Sequence changes in a nanobody modelled against a Streptomyces SRCR domain-containing protein

The target is an SRCR domain-containing protein from an unclassified Streptomyces, and the sequence used here may represent a single domain of it.

Target sequence: MTESLPADVADVLAAVLNTDSPVHAALRRQVPHLSVRARCTCGCGTAYFELDTAEVAPAPADPGTVVAAEAQLVTEAGECPGKVLAFMEGGYLSWLEVCSWSDDIEVTLAAARHWIQPRS

The binder is a nanobody (VHH) of 114 residues. Both chains are numbered sequentially, without an antibody numbering scheme.

Starting sequence: QVQLVETGGGLVQPGGSLRLSCTASGFKRPIKLMTWYRQAPGKQRELVAVIRIEGGFSNYTDSVRGRFTISRDNTKNMVYLQMNSLKPEDTAVYYCNVYGSDSWGQGTQVTVSS

Predicted structure:
């Protein structure tokens, strides 16, 4: 049952899809049509999306785009334990990944809501 | 503890093909994203391809899209990079990793030379 996006997913998507680019604009239009099909079984909060591609236009293809949006995570102590990544496939949001490379700091999508740094 | 082993590199002519293999073990958390990177001489390591182990979603940097295919063998815990239509600019040491990991294997050299 996936009627609306969970708060951690919604907040992180809003934070990373924040530029005026045609890609981000198209992806923001997709967000109201998303549901979370599943989460990673490890508890990190990574979310797999589902949407009906007949309901909304794909983002324009950009050369070299593997990750549609990303943000480095910075803790209040200034550590950089991970990243969030919004992936797309065929111009549609596909999954929101929370990556961690720290063994000592627990990085979840919920924590990421507080660790995404503003632009410049 | 963490082991990343890349194999399958070699010297090929332009237009040739190679298949790289990767085994990753010893990570404390379940492996979720497997990646291939490459590093050409004097350049920074760059992401080439990514596959999500659960679900099979994949993506590629534009310079290899349509030529390279990342895949996995669920029965052997292995990840592959099939490289077709190789060009001299693909010359690099290729590394696999879990996305964001600081642990690296030896890499495998790919040299595309006429």
């Amino acid at each position: 049952m996936t009627e609306s996006l969970p708060a951690d997913v919604a907040d992180v998507l809003a934070a990373v899809l924040n530029t005026d680019s045609p890609v981000h604009a198209a992806l923001r239009r997709q967000v109201p049509h998303l549901s979370v099909r599943a989460r990673c079984t490890c508890g990190c909060g990574t979310a797999y999306f589902e949407l009906d591609t007949a309901e909304v236009a794909p983002a324009p293809a950009d050369p070299g785009t593997v990750v549609a949006a990303e943000a480095q995570l910075v803790t209040e102590a200034g550590e950089c334990p991970g990243k969030v990544l919004a992936f797309m496939e065929g111009g549609y949001l596909s999954w929101l990944e929370v990556c961690s490379w720290s063994d000592d700091i627990e990085v979840t999508l919920a924590a990421a809501r507080h660790w995404i740094q503003p632009r410049s | 503890q963490v082991q990343l082993v890349e194999t399958g590199g070699g010297l090929v002519q332009p237009g040739g093909s190679l298949r790289l293999s990767c085994t990753a073990s010893g990570f404390k958390r379940p492996i979720k994203l497997m990646t291939w990177y490459r590093q050409a001489p004097g350049k920074q390591r760059e992401l080439v391809a990514v596959i999500r182990i659960e679900g099979g979603f994949s993506n590629y940097t534009d310079s290899v899209r349509g030529r390279f295919t990342i895949s996995r063998d669920n029965t052997k815990n292995m990840v592959y990079l099939q490289m077709n239509s190789l060009k001299p600019e693909d010359t690099a040491v290729y590394y696999c990793n879990v996305y964001g990991s600081d642990s690296w294997g030896q890499g495998t050299q790919v040299t595309v030379s006429s």

The site on the target consists of strands and their adjoining loops. The strands present aromatic residues (Tyr48, Phe87, Trp95), aliphatic ones (Val66, Val67, Leu85) and polar or charged ones (Thr65, Gln72, Lys83, Glu89, Glu97). The loops include the region from Cys40 to Thr46, a stretch from Asp62 to Gly64, and another from Trp101 to Asp103.

All structures here are computed, and the effect of each change is inferred from how a structure prediction model rates the interface, with nothing measured. Each round alters the incumbent, the best design so far, and is compared with it. The first incumbent is the starting design, which the model cannot place on the target with confidence.

1. The first round makes G100L in CDR3. The predicted effect is positive, and the variant becomes the incumbent. The model now settles on a pose, in which the binder's Leu100 rests against the target's Leu85. Glycine has no side chain and leaves a loop unusually flexible, so leucine may help by adding nonpolar surface, by restraining CDR3, or both.

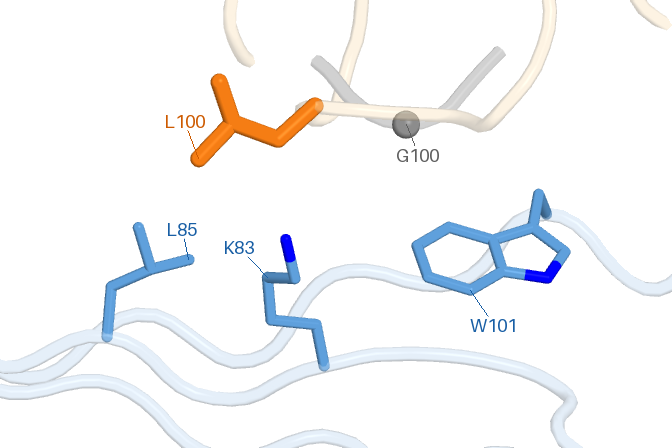
G100L near the target's Lys83, Leu85 and Trp101, with the old residue in gray, the new side chain in orange and target residues in blue. Each close-up shows one of several predicted models, with close polar atoms joined by dashes; a bond that most other predictions lack is treated as absent in the text.

2. R52L and N59K are made together in CDR2. By the model, this variant is far less likely to bind, and it is discarded. In the incumbent, the binder's Arg52 forms a salt bridge with the target's Glu97, hydrogen bonds to Tyr48, and lies against both as well as Cys40 and Thr46. The binder's Asn59 touches the target's Val66 and hydrogen bonds to the backbone of Met88. Leucine can make neither of arginine's polar interactions, while lysine puts a long, charged chain in place of a short amide. The variant has no reliable pose, and the loss cannot be apportioned between the changes.

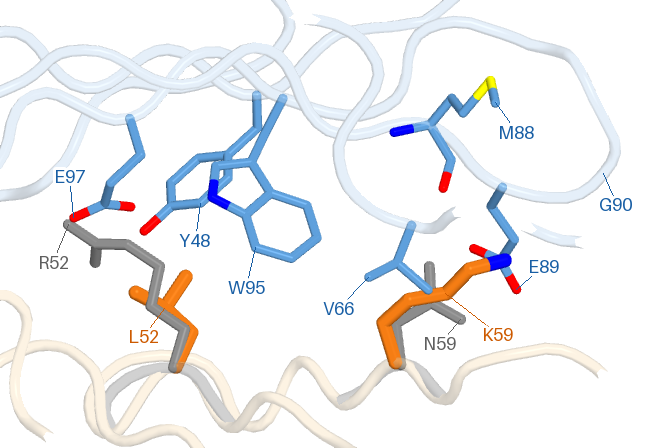
R52L and N59K laid onto the incumbent's pose, with target residues including Tyr48, Val66, Met88 and Glu97.

3. R52K follows, with a negative predicted effect, so arginine stays. Lysine preserves the positive charge that faces the target's Glu97, yet the model no longer docks the binder with confidence. Charge alone therefore seems insufficient. Arginine's flat guanidinium group donates hydrogen bonds in several directions and can plausibly engage Glu97 and Tyr48 at once, which is harder for lysine's compact amino group.

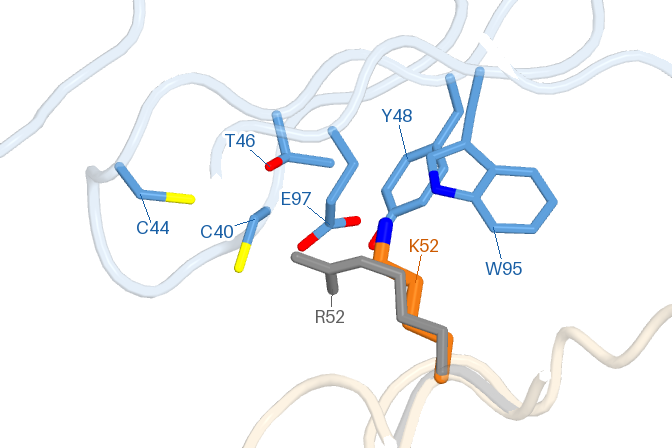
R52K laid onto the incumbent's pose, among the target's Cys40, Thr46, Tyr48 and Glu97.

4. With L100Y, the predicted effect is about neutral, and the incumbent stands. Where the binder's Leu100 lies against the target's Leu85, Tyr100 lies against the target's Trp101, and the neighbouring binder residue Ser101 loses its own contact with that tryptophan. The gain and losses may roughly cancel. Position 100 appears to accept either an aliphatic or an aromatic side chain, without depending on a particular partner.

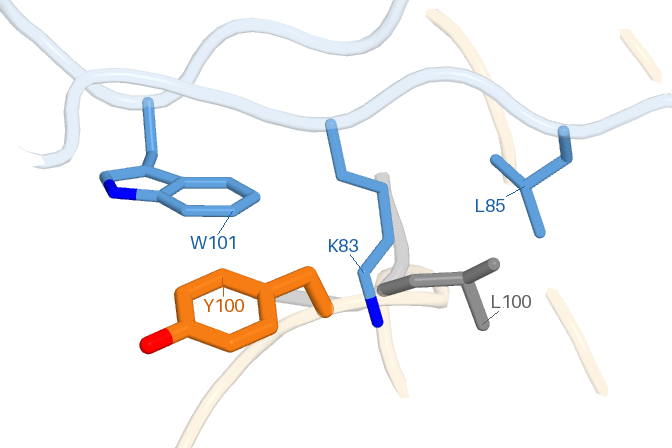
L100Y beside the target's Lys83, Leu85 and Trp101.

5. N59Y makes the binder less likely to bind, by the model, and is not kept. Asn59 sits against the target's Val66 and hydrogen bonds to the backbone of Met88, whereas the tyrosine variant yields no dependable pose. A large ring may be hard to accommodate where a short side chain approaches the target's main chain, and its hydroxyl lies too far out to stand in readily for the amide.

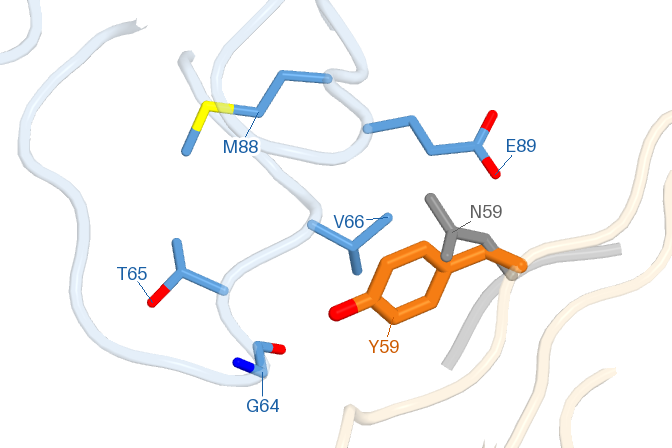
N59Y with the target's Thr65, Val66, Met88 and Glu89.

6. Y99L, in CDR3, leaves the predicted likelihood of binding essentially unchanged and is not adopted. The binder's Tyr99 only grazes the target's Cys99, Ser100 and Trp101, and leucine keeps similarly faint contact with Cys99 and Trp101. In this pose the aromatic ring appears to contribute little that a smaller nonpolar group cannot.

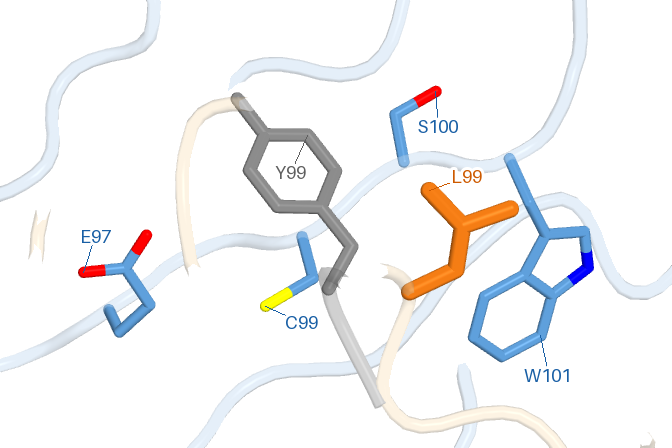
Y99L near the target's Cys99, Ser100 and Trp101.

7. The next change is R29Y, in CDR1. Its predicted effect is negative, and the incumbent is retained. The binder's Arg29 hydrogen bonds to the backbone of the target's Ser102, but with tyrosine the binder's placement becomes uncertain. A long, flexible hydrogen bond donor is well suited to reaching the backbone of a loop, and a rigid ring probably cannot adopt the same geometry.

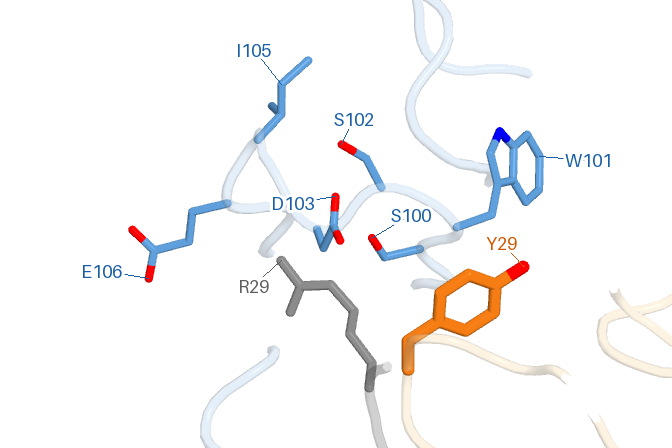
R29Y beside the target's Ser100, Trp101, Ser102 and Asp103.

8. L33E, also in CDR1, has a strongly negative predicted effect and is rejected. The binder's Leu33 nestles against the target's Phe87 and Glu97, and the glutamate variant has no credible pose. The likely explanation is that a carboxylate here both removes nonpolar packing and brings a negative charge close to Glu97, the salt bridge partner of the binder's Arg52.

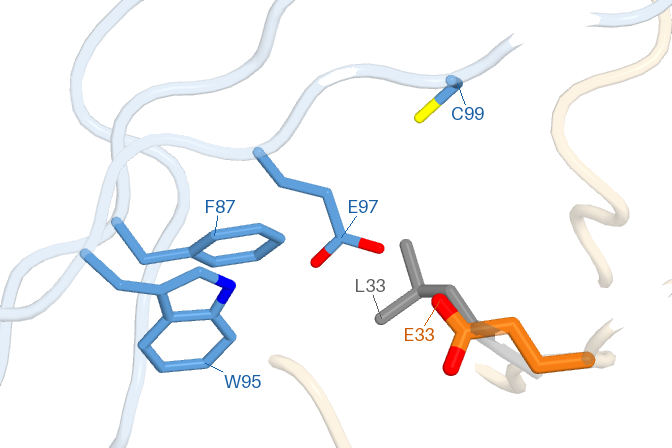
L33E among the target's Phe87, Trp95, Glu97 and Cys99.

9. After Y99F, the model considers the binder less likely to bind, so tyrosine remains. Removing the hydroxyl is enough to leave the pose unresolved, although the binder's Tyr99 merely brushes the target's Cys99, Ser100 and Trp101. The contacts do not explain this result. Nor can the hydroxyl simply be essential, since leucine lacks it too and is tolerated in round 6.

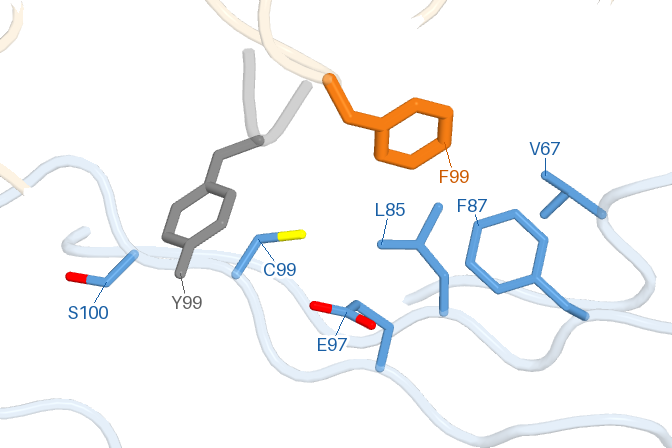
Y99F with target residues including Leu85, Phe87, Cys99 and Ser100.

10. For L33M the predicted effect is negative, and the change is dropped. Methionine is nonpolar and close to leucine in size, but the model cannot settle on a complex that contains it. The fit of the binder's Leu33 against the target's Phe87 and Glu97 may thus depend on its compact, branched shape. Together with round 8, this suggests that a wrong shape is costly and an added negative charge more so.

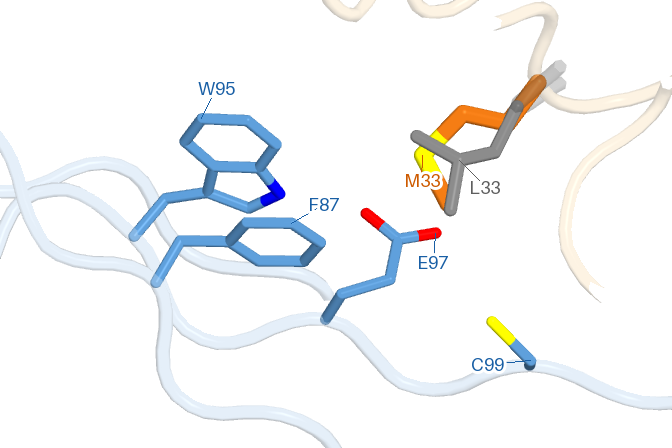
L33M among the target's Phe87, Trp95, Glu97 and Cys99.

11. This round combines L33R in CDR1 with S101R in CDR3. The result is much less likely to bind, by the model, and neither change is carried forward. The incumbent's Leu33 meets the target's Phe87 and Glu97, and its Ser101 meets the target's Trp101. In principle arginine could pair with the glutamate or stack on the tryptophan, but no convincing pose emerges. Added bulk and charge may be at fault at either position, and the two are not separated here.

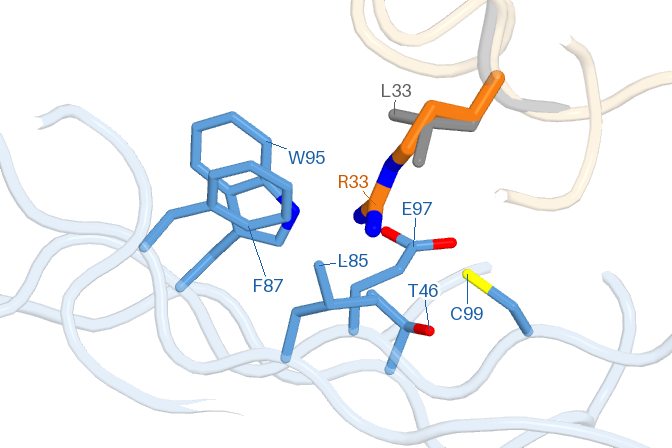
L33R laid onto the incumbent's pose, with target residues including Phe87, Trp95 and Glu97.

12. N59D has a large negative predicted effect, leaving the incumbent in place. Aspartate is nearly the same shape as the binder's Asn59, yet the model loses the pose in which that residue meets the target's Val66 and the Met88 backbone. Aspartate's side chain cannot donate a hydrogen bond, and its charge would be costly to shield from water beside a valine. With round 5, this points to a preference for a small, uncharged polar residue.

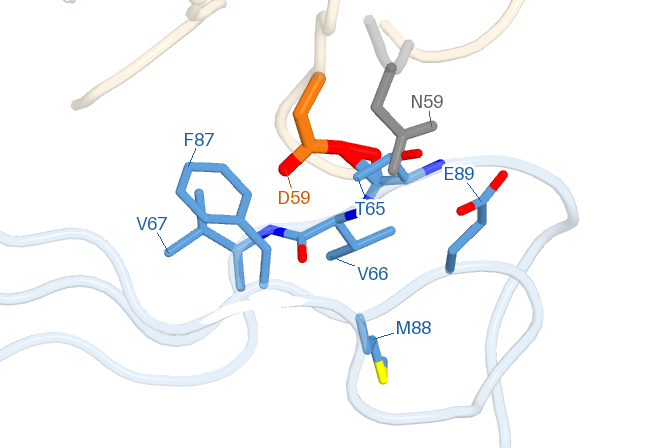
N59D with the target's Thr65, Val66, Met88 and Glu89.

13. S101N, in CDR3, makes the design more likely to bind, by the model, and it becomes the new incumbent. The binder's residue 101 lies against the target's Trp101 both before and after. Asparagine's larger, planar amide may cover the indole ring better than serine does, but the contacts themselves offer no clear reason for the gain.

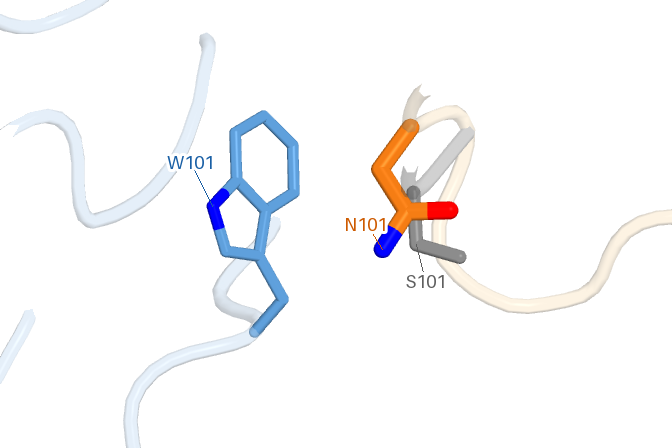
S101N next to the target's Trp101.

14. The predicted effect of V50H, in CDR2, is negative, and valine is kept. The binder's Val50 contacts the target's Phe87, whereas His50 contacts Trp95 in a shifted pose. The binder's Gln44 now reaches the target's Val66, and its Leu47 leaves Val66 for Phe87 while gaining a main-chain hydrogen bond with Thr65. However, the binder's Lys28 loses a salt bridge with the target's Asp103, and Arg52 loses its hydrogen bond to the target's Tyr48. The larger, more polar ring seems to displace the binder, at a cost the new contacts do not recover.

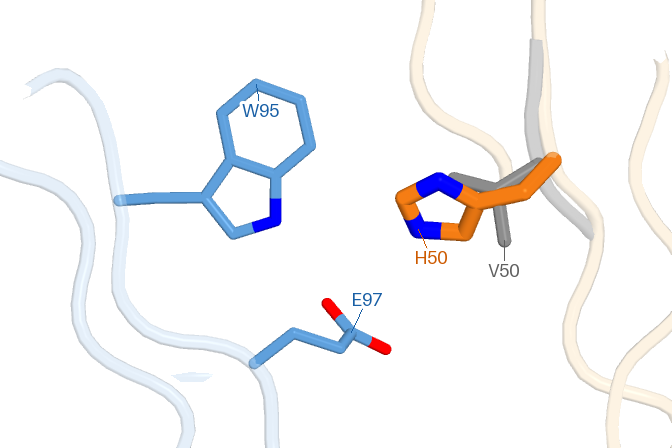
V50H with the incumbent laid onto the new pose, near the target's Trp95 and Glu97.

15. F57W and N59S are introduced together in CDR2. The predicted effect is strongly positive, and both pass into the new incumbent. The binder's Trp57 lies against the target's Tyr48 and Trp95, as Phe57 does, but offers a broader aromatic surface. Ser59 hydrogen bonds to the target's Thr65, in place of the contact between Asn59 and Val66. In the binder's framework, Leu47 gains packing against the target's Thr65, Val67 and Phe87, while Thr61 and Asp62 lose their hydrogen bonds to the backbone of the target's Gly64. Fuller aromatic packing and a smaller polar residue may let the surfaces fit more closely, although neither change is tested alone.

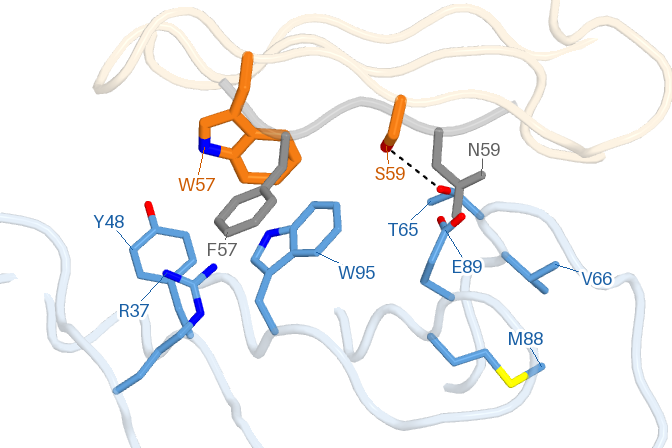
F57W and N59S with target residues including Tyr48, Thr65, Val66 and Trp95.

16. L100G restores the starting residue in CDR3. By the model, the binder becomes far less likely to bind, and leucine is retained. In this incumbent the binder's Leu100 makes only glancing contact with the target's Trp101, yet with glycine the model can no longer place the binder reliably. Direct packing hardly accounts for so large a loss. Since leucine and tyrosine perform alike in round 4 despite different partners, a plausible inference is that either restrains CDR3 in a way glycine cannot.

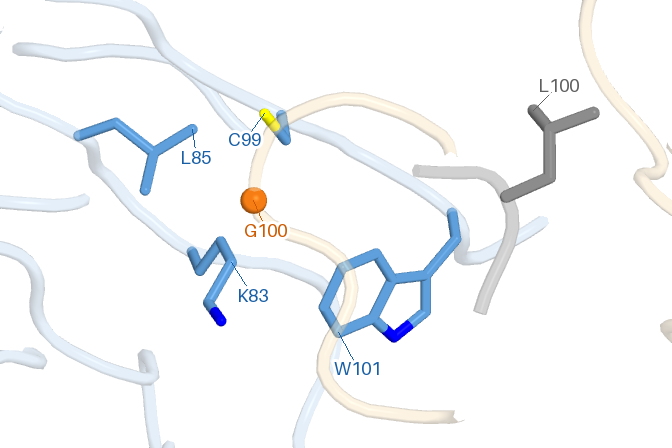
L100G laid onto the incumbent's pose, near the target's Lys83, Leu85, Cys99 and Trp101.

The best design overall is that of round 15, which carries F57W, N59S, G100L and S101N. Its interface is modelled with confidence, and it is predicted to be far more likely to bind than the starting design.

Final sequence: QVQLVETGGGLVQPGGSLRLSCTASGFKRPIKLMTWYRQAPGKQRELVAVIRIEGGWSSYTDSVRGRFTISRDNTKNMVYLQMNSLKPEDTAVYYCNVYLNDSWGQGTQVTVSS

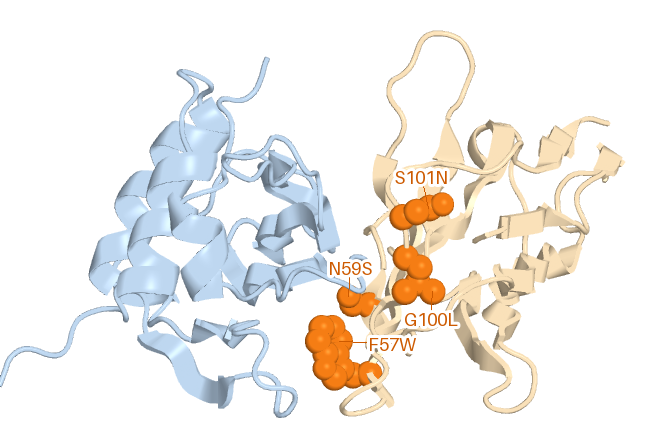
The whole final complex, with the target in pale blue, the binder in pale orange and side chains that differ from the start as orange spheres.

The predictions favor a binder that covers the target's aromatic strand residues while satisfying Glu97. Arginine is preferred at binder position 52, where it bridges Glu97 and Tyr48. Around it, Leu33 lies against the target's Glu97, Val50 against Trp95, and Trp57 against Tyr48 and Trp95. Position 59 appears to need a small, neutral hydrogen bonding residue, with serine favored in combination with Trp57.

At one edge of the site, the predictions favor arginine at binder position 29, which hydrogen bonds to the backbone of the target's Ser100 and Ser102. They also favor asparagine over serine at 101 and a substantial side chain such as leucine at 100. The binder's Tyr99 ends up against the target's Lys83, Leu85 and Cys99, though leucine serves about as well in an earlier design. Further contacts come from binder residues that are never varied: Leu47 covers the target's Thr65, Val66, Val67 and Phe87, Tyr60 pairs its backbone with Thr65, Glu54 hydrogen bonds to Thr41, and Asp102 to Gln72.

The model disfavors glycine at binder position 100 and acidic residues at 33 or 59 most clearly, and also bulky rings at 29, 50 and 59. Apparently conservative replacements call for caution too, since lysine at 52, methionine at 33 and phenylalanine at 99 each lower the predicted likelihood of binding.